# Mutating a nanobody against a Microbacterium DUF2470 domain-containing protein

Target, the DUF2470 domain-containing protein: MTLHFEADVVHAVLAHLNDDHAEASRAIVHAFADATASDVSMVGLDGDGGDWEYTDAAGDVVHTRIPWPHEVTERDEVRDTFDALHARARERLGGRPHSR

Starting nanobody (both chains are numbered sequentially, with no antibody scheme): EVQLLESGGGEVQPGGSLRLSCAASGFTISKHVMSWYRQAPGKQREWVSTIDGRGFIEYAESVKGRFTISRDNAKNTLYLQMSSLRAEDTAVYYCATYIFTPIGGTEKLKQYWGQGTLVTVKP

Computed backbone of the complex, before any changes:
């Protein structure tokens, strides 16, 4: 069963990730959804994955869902699983080996 | 240091109104999710309402239409306007926030609470 977080937790996570880790969200969406995406923002999450919106090359707003590398069972795991997804995005985009 | 200080509680008749305040220091409320919770005698703490800086506002079903959450960013203060108060609204009311804190080379979400302010709706 998918873990769902309390609304205030979700909004706190989204605000932080969008304000302070927007480049990670761009990399994630570029790697797993659309390499031409602009205006990327995270709009949701649960224990199975995250939800992003972005503007595609045609100028349309697109909603996409990308699964976490592993199921999240506690809210304290969200930050680490976001980092793990970001690391996989960097590897898929042809970046250097993950050293972080 | 993050601190939250609730005020404005008191005794009120059924159908009455109160405005609670939560003065925040050590962080800027405009960039953070702010919530109200309450705890009635002998019960577990329950969520009441949430506001964030992007315009999200949500209420527990039991208070929808009667309570209004708001904030004054210039005063770094969160509010809860309560109206049409009922006996079941009697509780200690707490404001809360969530702040990512660096721990061990990563960030962890830490929850902060105020001391609470008592609201008593008289019979």
């Amino acid at each position: 069963m998918t873990l769902h977080f309390e609304a205030d937790v979700v909004h706190a996570v989204l605000a932080h990730l969008n304000d302070d880790h927007a480049e990670a969200s761009r990399a994630i969406v570029h790697a797993f959804a659309d390499a031409t995406a602009s205006d990327v923002s995270m709009v949701g999450l649960d224990g199975d994955g995250g939800d992003w919106e972005y503007t595609d090359a045609a100028g349309d707003v697109v909603h996409t869902r990308i699964p976490w590398p592993h199921e999240v069972t506690e809210r304290d795991e969200v930050r680490d699983t976001f980092d793990a997804l970001h690391a996989r995005a960097r590897e898929r985009l042809g970046g250097r080996p993950h050293s972080r | 240091e993050v601190q939250l200080l609730e005020s404005g509680g008191g005794e009120v008749q059924p159908g009455g109104s109160l405005r609670l305040s939560c003065a925040a220091s050590g962080f800027t409320i405009s960039k953070h999710v702010m919530s109200w919770y309450r705890q009635a005698p002998g019960k577990q703490r329950e969520w009441v309402s949430t506001i964030d800086g992007r315009g999200f506002i949500e209420y527990a079903e039991s208070v929808k239409g009667r309570f209004t959450i708001s904030r004054d960013n210039a005063k770094n203060t969160l509010y809860l306007q309560m109206s049409s108060l009922r006996a079941e609204d009697t509780a200690v009311y707490y404001c809360a926030t969530y702040i990512f804190t660096p721990i061990g080379g990563t960030e962890k979400l830490k929850q902060y609470w105020g001391q609470g302010t008592l609201v008593t709706v008289k019979p």

Every structure and outcome here is a computational prediction, and none has been confirmed by experiment.

## Tyr98Leu and Thr106Arg

Does this pair of nanobody mutations improve binding, or is it a liability?

Prediction: It improves modelled binding, and the variant becomes the baseline. In CDR3, Leu98 keeps the tyrosine's packing against target Asp8, Val9 and Ala12 but gives up its hydrogen bond to Asp8. Arg106 turns a hydrogen bond with target Asp80 into a salt bridge, while binder Lys108 loses its own bridge there. Either the compact hydrophobic side chain or the new charge pair could explain the gain.

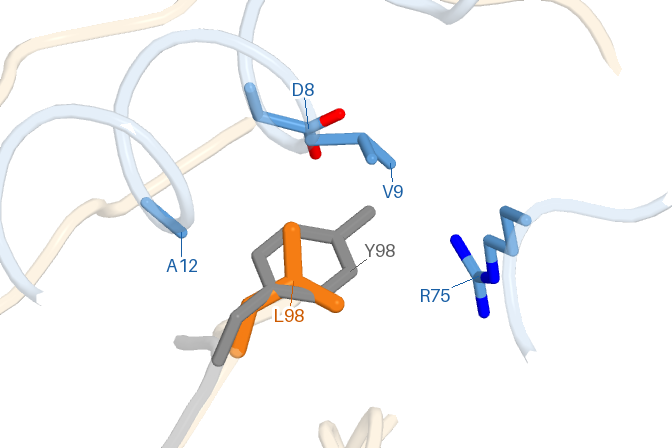
Tyr98Leu beside target Asp8, Val9, Ala12 and Arg75, with the old side chain gray, the new one orange and target residues blue. Here and below, any dashes link polar atoms that lie close in one sampled model; the description keeps to bonds found in a majority of the models.

## Phe56His and Glu107Asp

Briefly, what do these mutations do to binding?

Prediction: They impair computed binding, so the baseline stays. In CDR2, His56 only grazes target His11, where phenylalanine packed. In CDR3, Asp107 keeps the hydrogen bonds to target His16 and His21 and the salt bridge to Arg79, but both it and binder Phe100 stop packing against that arginine. The smaller side chains may simply cover too little of the target.

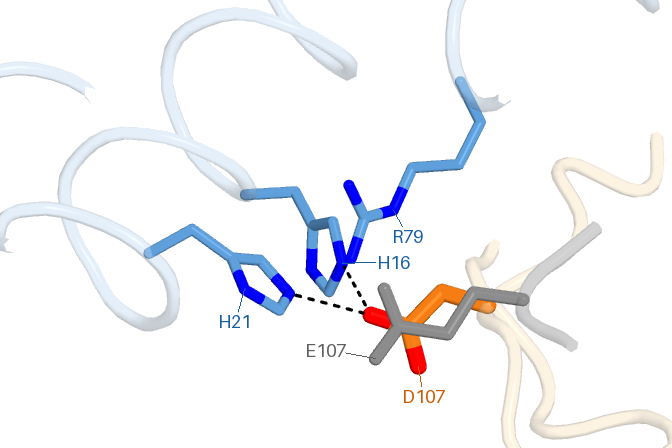
Glu107Asp with target His16, His21 and Arg79.

## Val33Leu, Asp52Lys, Glu58Arg and Leu109Gln

Relative to the baseline, is this variant a tighter or a looser binder?

Prediction: Far looser in the model, with no reliable placement on the target. In the baseline, CDR1's Val33 nestles against target Asp8, His11 and Ala12, and CDR2's Asp52 hydrogen-bonds to that histidine, while binder Glu58 and Leu109 are peripheral. Longer side chains at 33 and 52 might crowd the target helix.

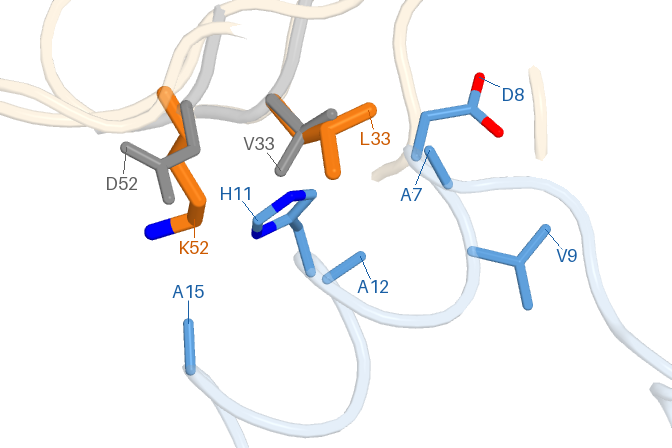
Val33Leu and Asp52Lys, laid onto the baseline pose, with target Ala7, Asp8, Val9, His11, Ala12 and Ala15.

## Phe100Ile and Arg106Gly

Should this be considered a gain-of-binding variant?

Prediction: No, it is expected to lose binding heavily. CDR3's Phe100 spans target Val13, His16 and Arg79, whereas isoleucine reaches only His16. Gly106 also gives up the salt bridge to target Asp80. A broad ring seems better suited than a short branched chain to bridging two target helices.

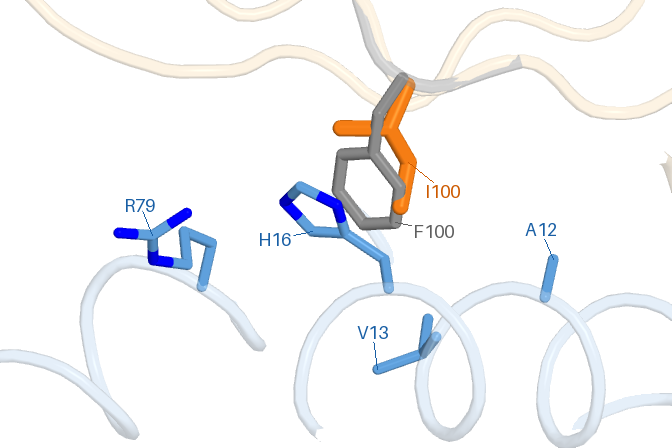
Phe100Ile with target Ala12, Val13, His16 and Arg79.

## Ile29Val, Arg54Glu, Phe56Lys and Arg106Gly

Is this variant worth synthesizing if my goal is tighter binding?

Prediction: Probably not; modelled binding looks about the same, and the baseline stays. Binder position 29 makes no steady contact either way, and Lys56 still rests against target His11. Glu54 and Gly106 forfeit salt bridges to target Asp19 and Asp80. Unless something compensates, those bridges are dispensable, which points to Phe100Ile as the previous variant's main problem.

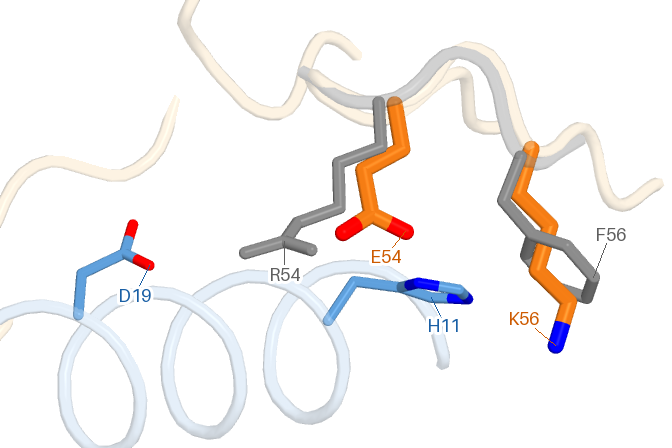
Phe56Lys and Arg54Glu with target His11 and Asp19.

## Ile29Phe, Gly53Pro and Thr101Leu

Do these mutations hurt the nanobody's binding?

Prediction: No, they help computed binding, and all three join the baseline. None of these positions, one in each CDR, steadily touches the target before or after, and framework Trp47 even loses its packing against target Ala7. The contacts do not explain the gain, though proline might stiffen CDR2 in a useful shape.

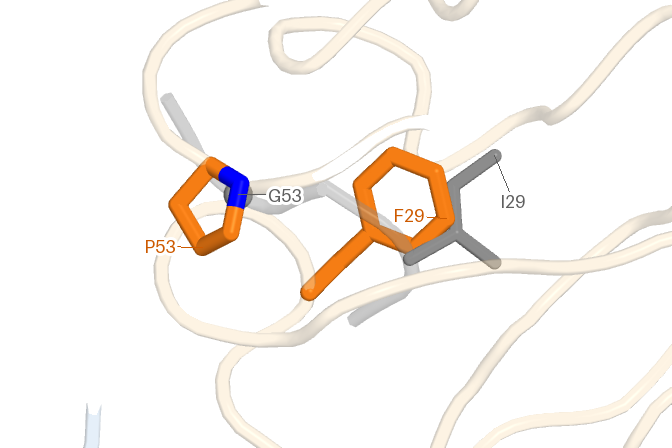
Gly53Pro and Ile29Phe, with no target residue close enough to draw.

## Asp52Leu, Phe56Gly, Arg106Lys and Gln111Ala

Does this combination improve binding, or is it a liability?

Prediction: It is a large liability for modelled binding. At target His11, Leu52 packs but cannot hydrogen-bond, and Gly56 loses contact, although binder Glu58 gains a hydrogen bond there. CDR3's Ala111 drops the hydrogen bond to target Arg75. Since Lys106 preserves the bridge to target Asp80, the other three mutations are likelier causes.

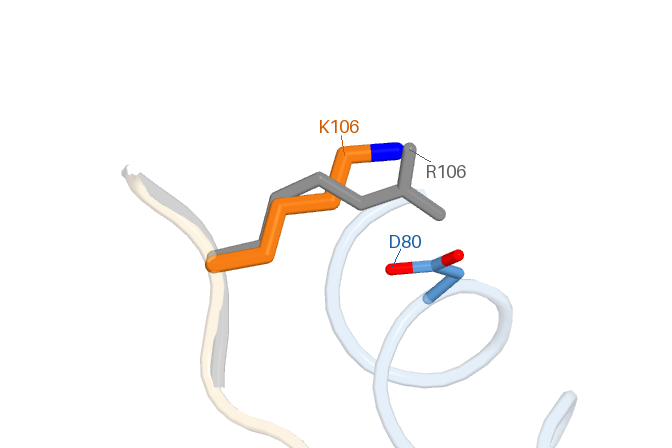
Arg106Lys with target Asp80.

## Phe56Tyr, Leu98Met, Arg106His and Gln111Glu

Briefly, how do these mutations affect binding?

Prediction: No clear effect is expected, and the baseline stays. Each position keeps its partners: Tyr56 lies against target His11, and flexible Met98 covers target Asp8, Val9 and Ala12 as leucine does. His106 trades a salt bridge for a hydrogen bond at target Asp80, while Glu111 makes the opposite trade at target Arg75.

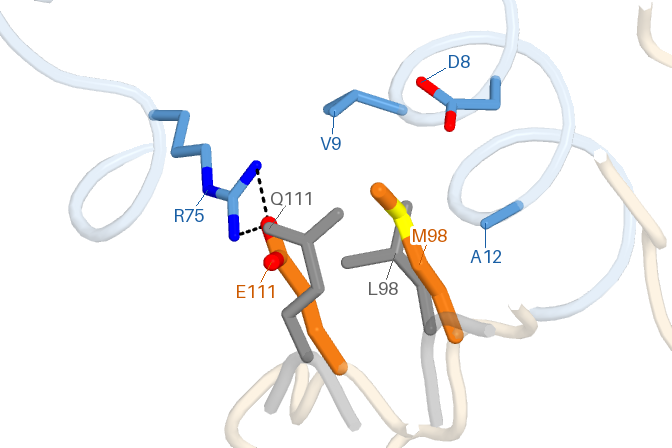
Leu98Met and Gln111Glu with target Asp8, Val9, Ala12 and Arg75.

## Phe56His, Leu98Tyr and Arg106Ser

Compared with the baseline, does this variant bind more tightly or more loosely?

Prediction: Much more loosely, as modelled. Target His11 loses both its packing with binder position 56 and its hydrogen bond with binder Asp52. Ser106 only hydrogen-bonds to target Asp80, though binder Lys108 regains its bridge. Tyr98 adds packing and a hydrogen bond at target Arg75, so extra contacts alone do not ensure a better design.

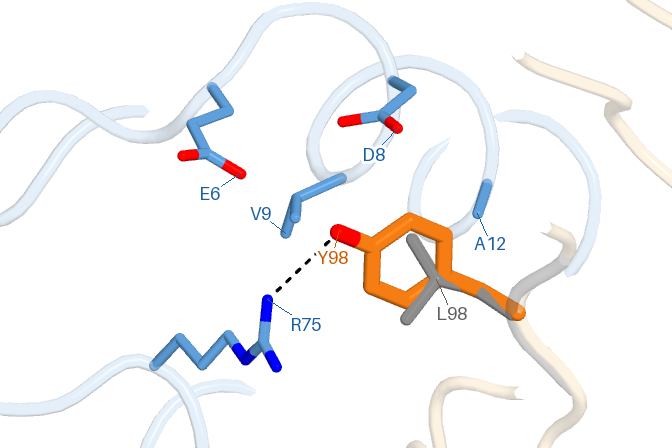
Leu98Tyr with target Glu6, Asp8, Val9, Ala12 and Arg75.

## His32Tyr, Asp52Thr, Phe100Tyr and Lys110Val

Does this count as a gain-of-binding variant?

Prediction: Yes, it gains computed binding and becomes the baseline. Tyr100 keeps a ring across target Val13, His16 and Arg79. Thr52 packs against target His11 without aspartate's hydrogen bond, so that bond appears optional. Binder Trp47 again meets target Ala7, while binder positions 32 and 110 still make no steady contact. No single mutation can be credited.

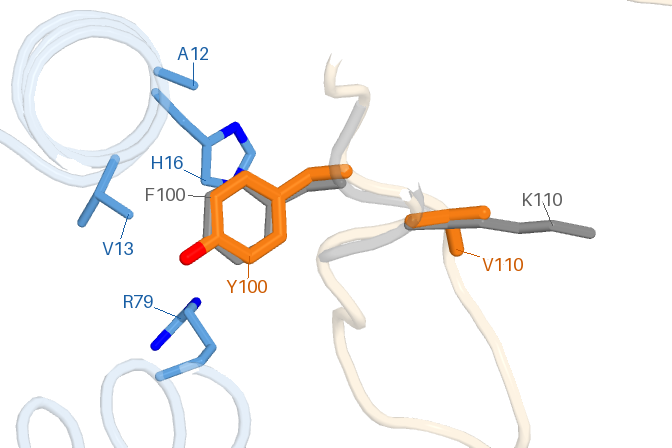
Phe100Tyr and Lys110Val with target Ala12, Val13, His16 and Arg79.

## Arg54Glu, Phe56Leu, Tyr100Phe and Leu101Gly

If I want tighter binding, is this variant worth making?

Prediction: No, it is expected to bind far worse. The contacts do not show why: Phe100 keeps the tyrosine's partners, Leu56 touches target His11 where the baseline's Phe56 no longer does, and binder positions 54 and 101 have no steady partner. One possibility is that Gly101 loosens CDR3 right beside the ring at 100.

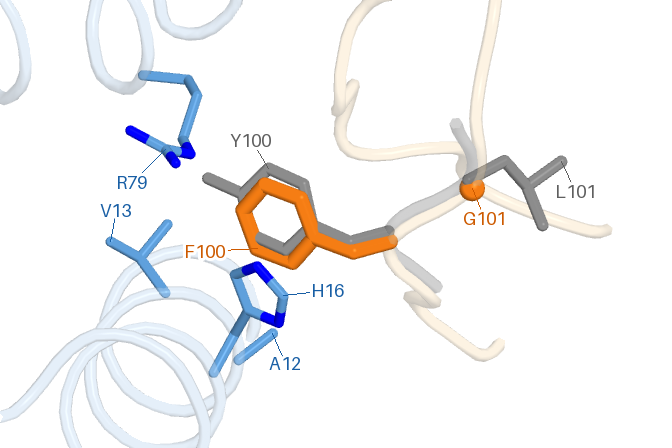
Tyr100Phe and Leu101Gly with target Ala12, Val13, His16 and Arg79.

## Thr52Asn, Glu58Thr, Leu98Phe and Gln111Trp

Does this set of mutations hurt binding?

Prediction: Yes, it badly hurts modelled binding, and no dependable complex emerges. In the baseline, Thr52 and Glu58 lie against target His11 and Ala7, Leu98 covers target Asp8, Val9 and Ala12, and Gln111 hydrogen-bonds to target Arg75. Two new rings in CDR3 may be more bulk than this surface accepts.

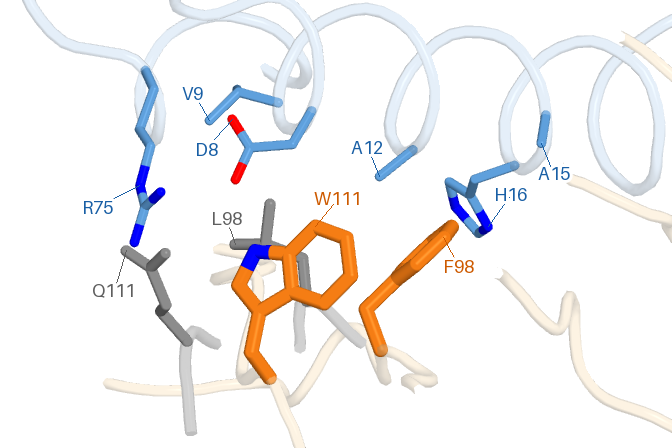
Leu98Phe and Gln111Trp with target Asp8, Val9, Ala12, Ala15, His16 and Arg75.

## Val33Trp, Glu58Lys and Tyr100His

Do these mutations improve binding, or are they a liability?

Prediction: They are a severe liability for computed binding and leave the nanobody's placement uncertain. Tryptophan probably overfills the space where binder Val33 meets target Asp8 and His11. The charge reversal beside target Ala7 and the smaller, more polar ring at binder position 100 could also contribute.

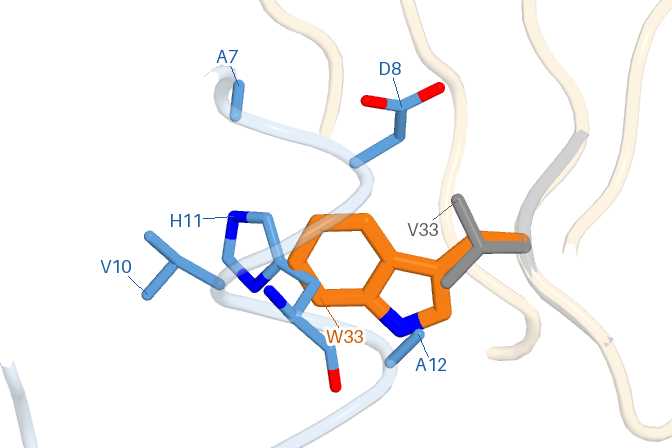
Val33Trp, laid onto the baseline pose, with target Ala7, Asp8, Val10, His11 and Ala12.

## Val33Ile, Ser35Asn, Tyr100Ile and Arg106Gly

In short, what happens to binding?

Prediction: Modelled binding is greatly impaired, with no trustworthy pose to inspect. In the baseline, CDR1's Val33 and Ser35 both touch target Asp8, the serine with a hydrogen bond, and enlarging them may disturb that fit. The variant also repeats the Ile100 and Gly106 pairing that fares poorly above.

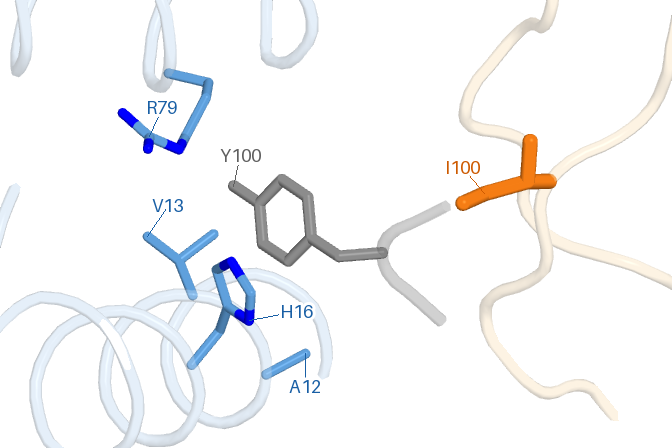
Tyr100Ile, laid onto the baseline pose, with target Ala12, Val13, His16 and Arg79.

## Glu58Val, Leu98Phe and Arg106Leu

Is this variant a tighter or a looser binder than the baseline?

Prediction: Far looser, as computed. Phe98 contacts target Arg75 in place of Ala12, and binder Gln111 loses its hydrogen bond to that arginine, suggesting that the ring fits poorly here. Val58 also lets go of target Ala7, and uncharged Leu106 only brushes target Asp80.

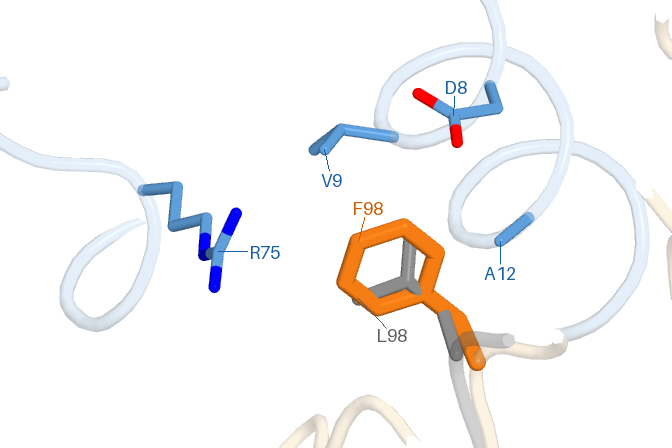
Leu98Phe with target Asp8, Val9, Ala12 and Arg75.

## Tyr100Asp, Arg106Ser and Gln111Arg

Should these mutations be considered a gain for binding?

Prediction: No, a large loss of binding is expected. Asp100 and Ser106 make no steady target contact, and binder Glu107 loses its hydrogen bond to target His21 and its packing against Arg79. Arg111 forms a salt bridge with target Asp8 but sits near the like charge of target Arg75. The missing ring and this repulsion plausibly outweigh the new bridge.

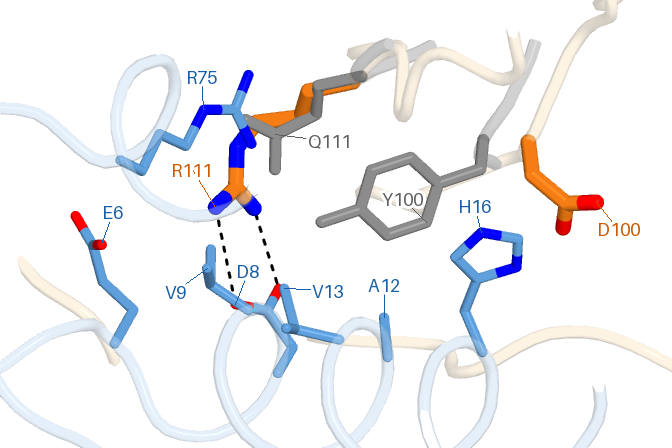
Gln111Arg and Tyr100Asp with target Glu6, Asp8, Val9, Ala12, Val13, His16 and Arg75.

## Glu58Asp and Tyr100Ser

Is this variant worth synthesizing for tighter binding?

Prediction: No, its modelled binding is far worse. The shorter Asp58 misses target Ala7, and Ser100 scarcely reaches target His16. The nanobody shifts: its Val33 moves from target Asp8 and His11 to His16, and its Ser35 loses the hydrogen bond to Asp8. The ring at 100 may therefore help hold the whole interface in register.

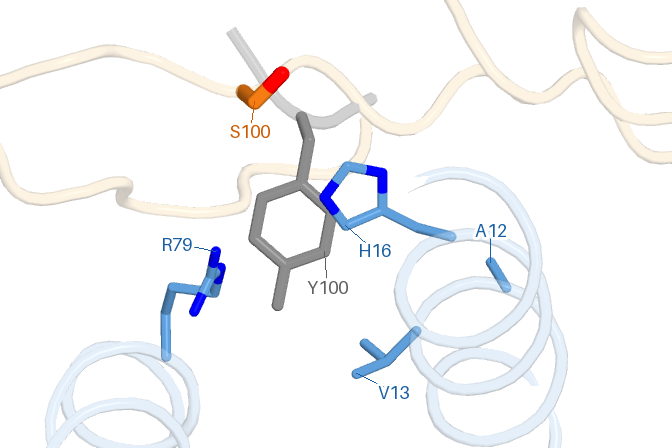
Tyr100Ser with target Ala12, Val13, His16 and Arg79.

## Which design comes out best?

The best design carries Ile29Phe, His32Tyr, Asp52Thr, Gly53Pro, Tyr98Leu, Phe100Tyr, Thr101Leu, Thr106Arg and Lys110Val. It is predicted to bind far better than the starting nanobody, with a confidently modelled interface.

Final nanobody: EVQLLESGGGEVQPGGSLRLSCAASGFTFSKYVMSWYRQAPGKQREWVSTITPRGFIEYAESVKGRFTISRDNAKNTLYLQMSSLRAEDTAVYYCATLIYLPIGGREKLVQYWGQGTLVTVKP

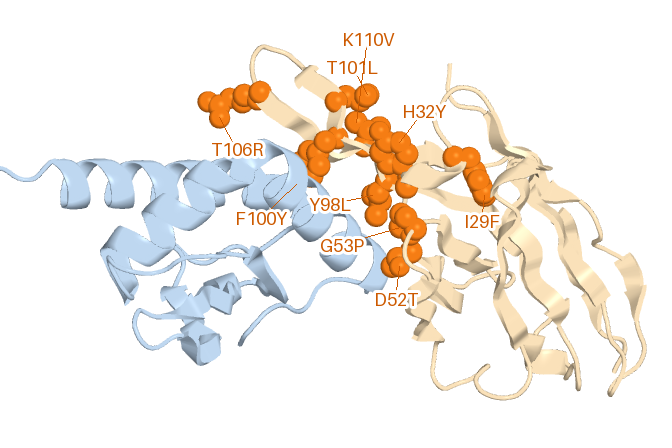
The whole final complex, with the target pale blue, the binder pale orange and side chains that differ from the start as orange spheres.

## What does this target want from a binder?

The predictions favor compact side chains along the target helix bearing Asp8, His11 and Ala12. Binder Ser35 and Tyr37 hydrogen-bond to target Asp8, while binder Val33, Thr50, Thr52 and a leucine or methionine at 98 pack along the helix. Binder Trp47 and Glu58 cover target Ala7.

In CDR3, they favor tyrosine or phenylalanine at 100 across target Val13, His16 and Arg79, glutamate at 107 reaching target His16, His21 and Arg79, and glutamine or glutamate at 111 for target Arg75. Binder Arg106 pairs with target Asp80 but appears replaceable.

They disfavor small or polar replacements for the ring at binder position 100, extra bulk at 33, rings at 98, positive charge at 111 and possibly glycine at 101. Because every variant combines mutations, each of these preferences remains an inference.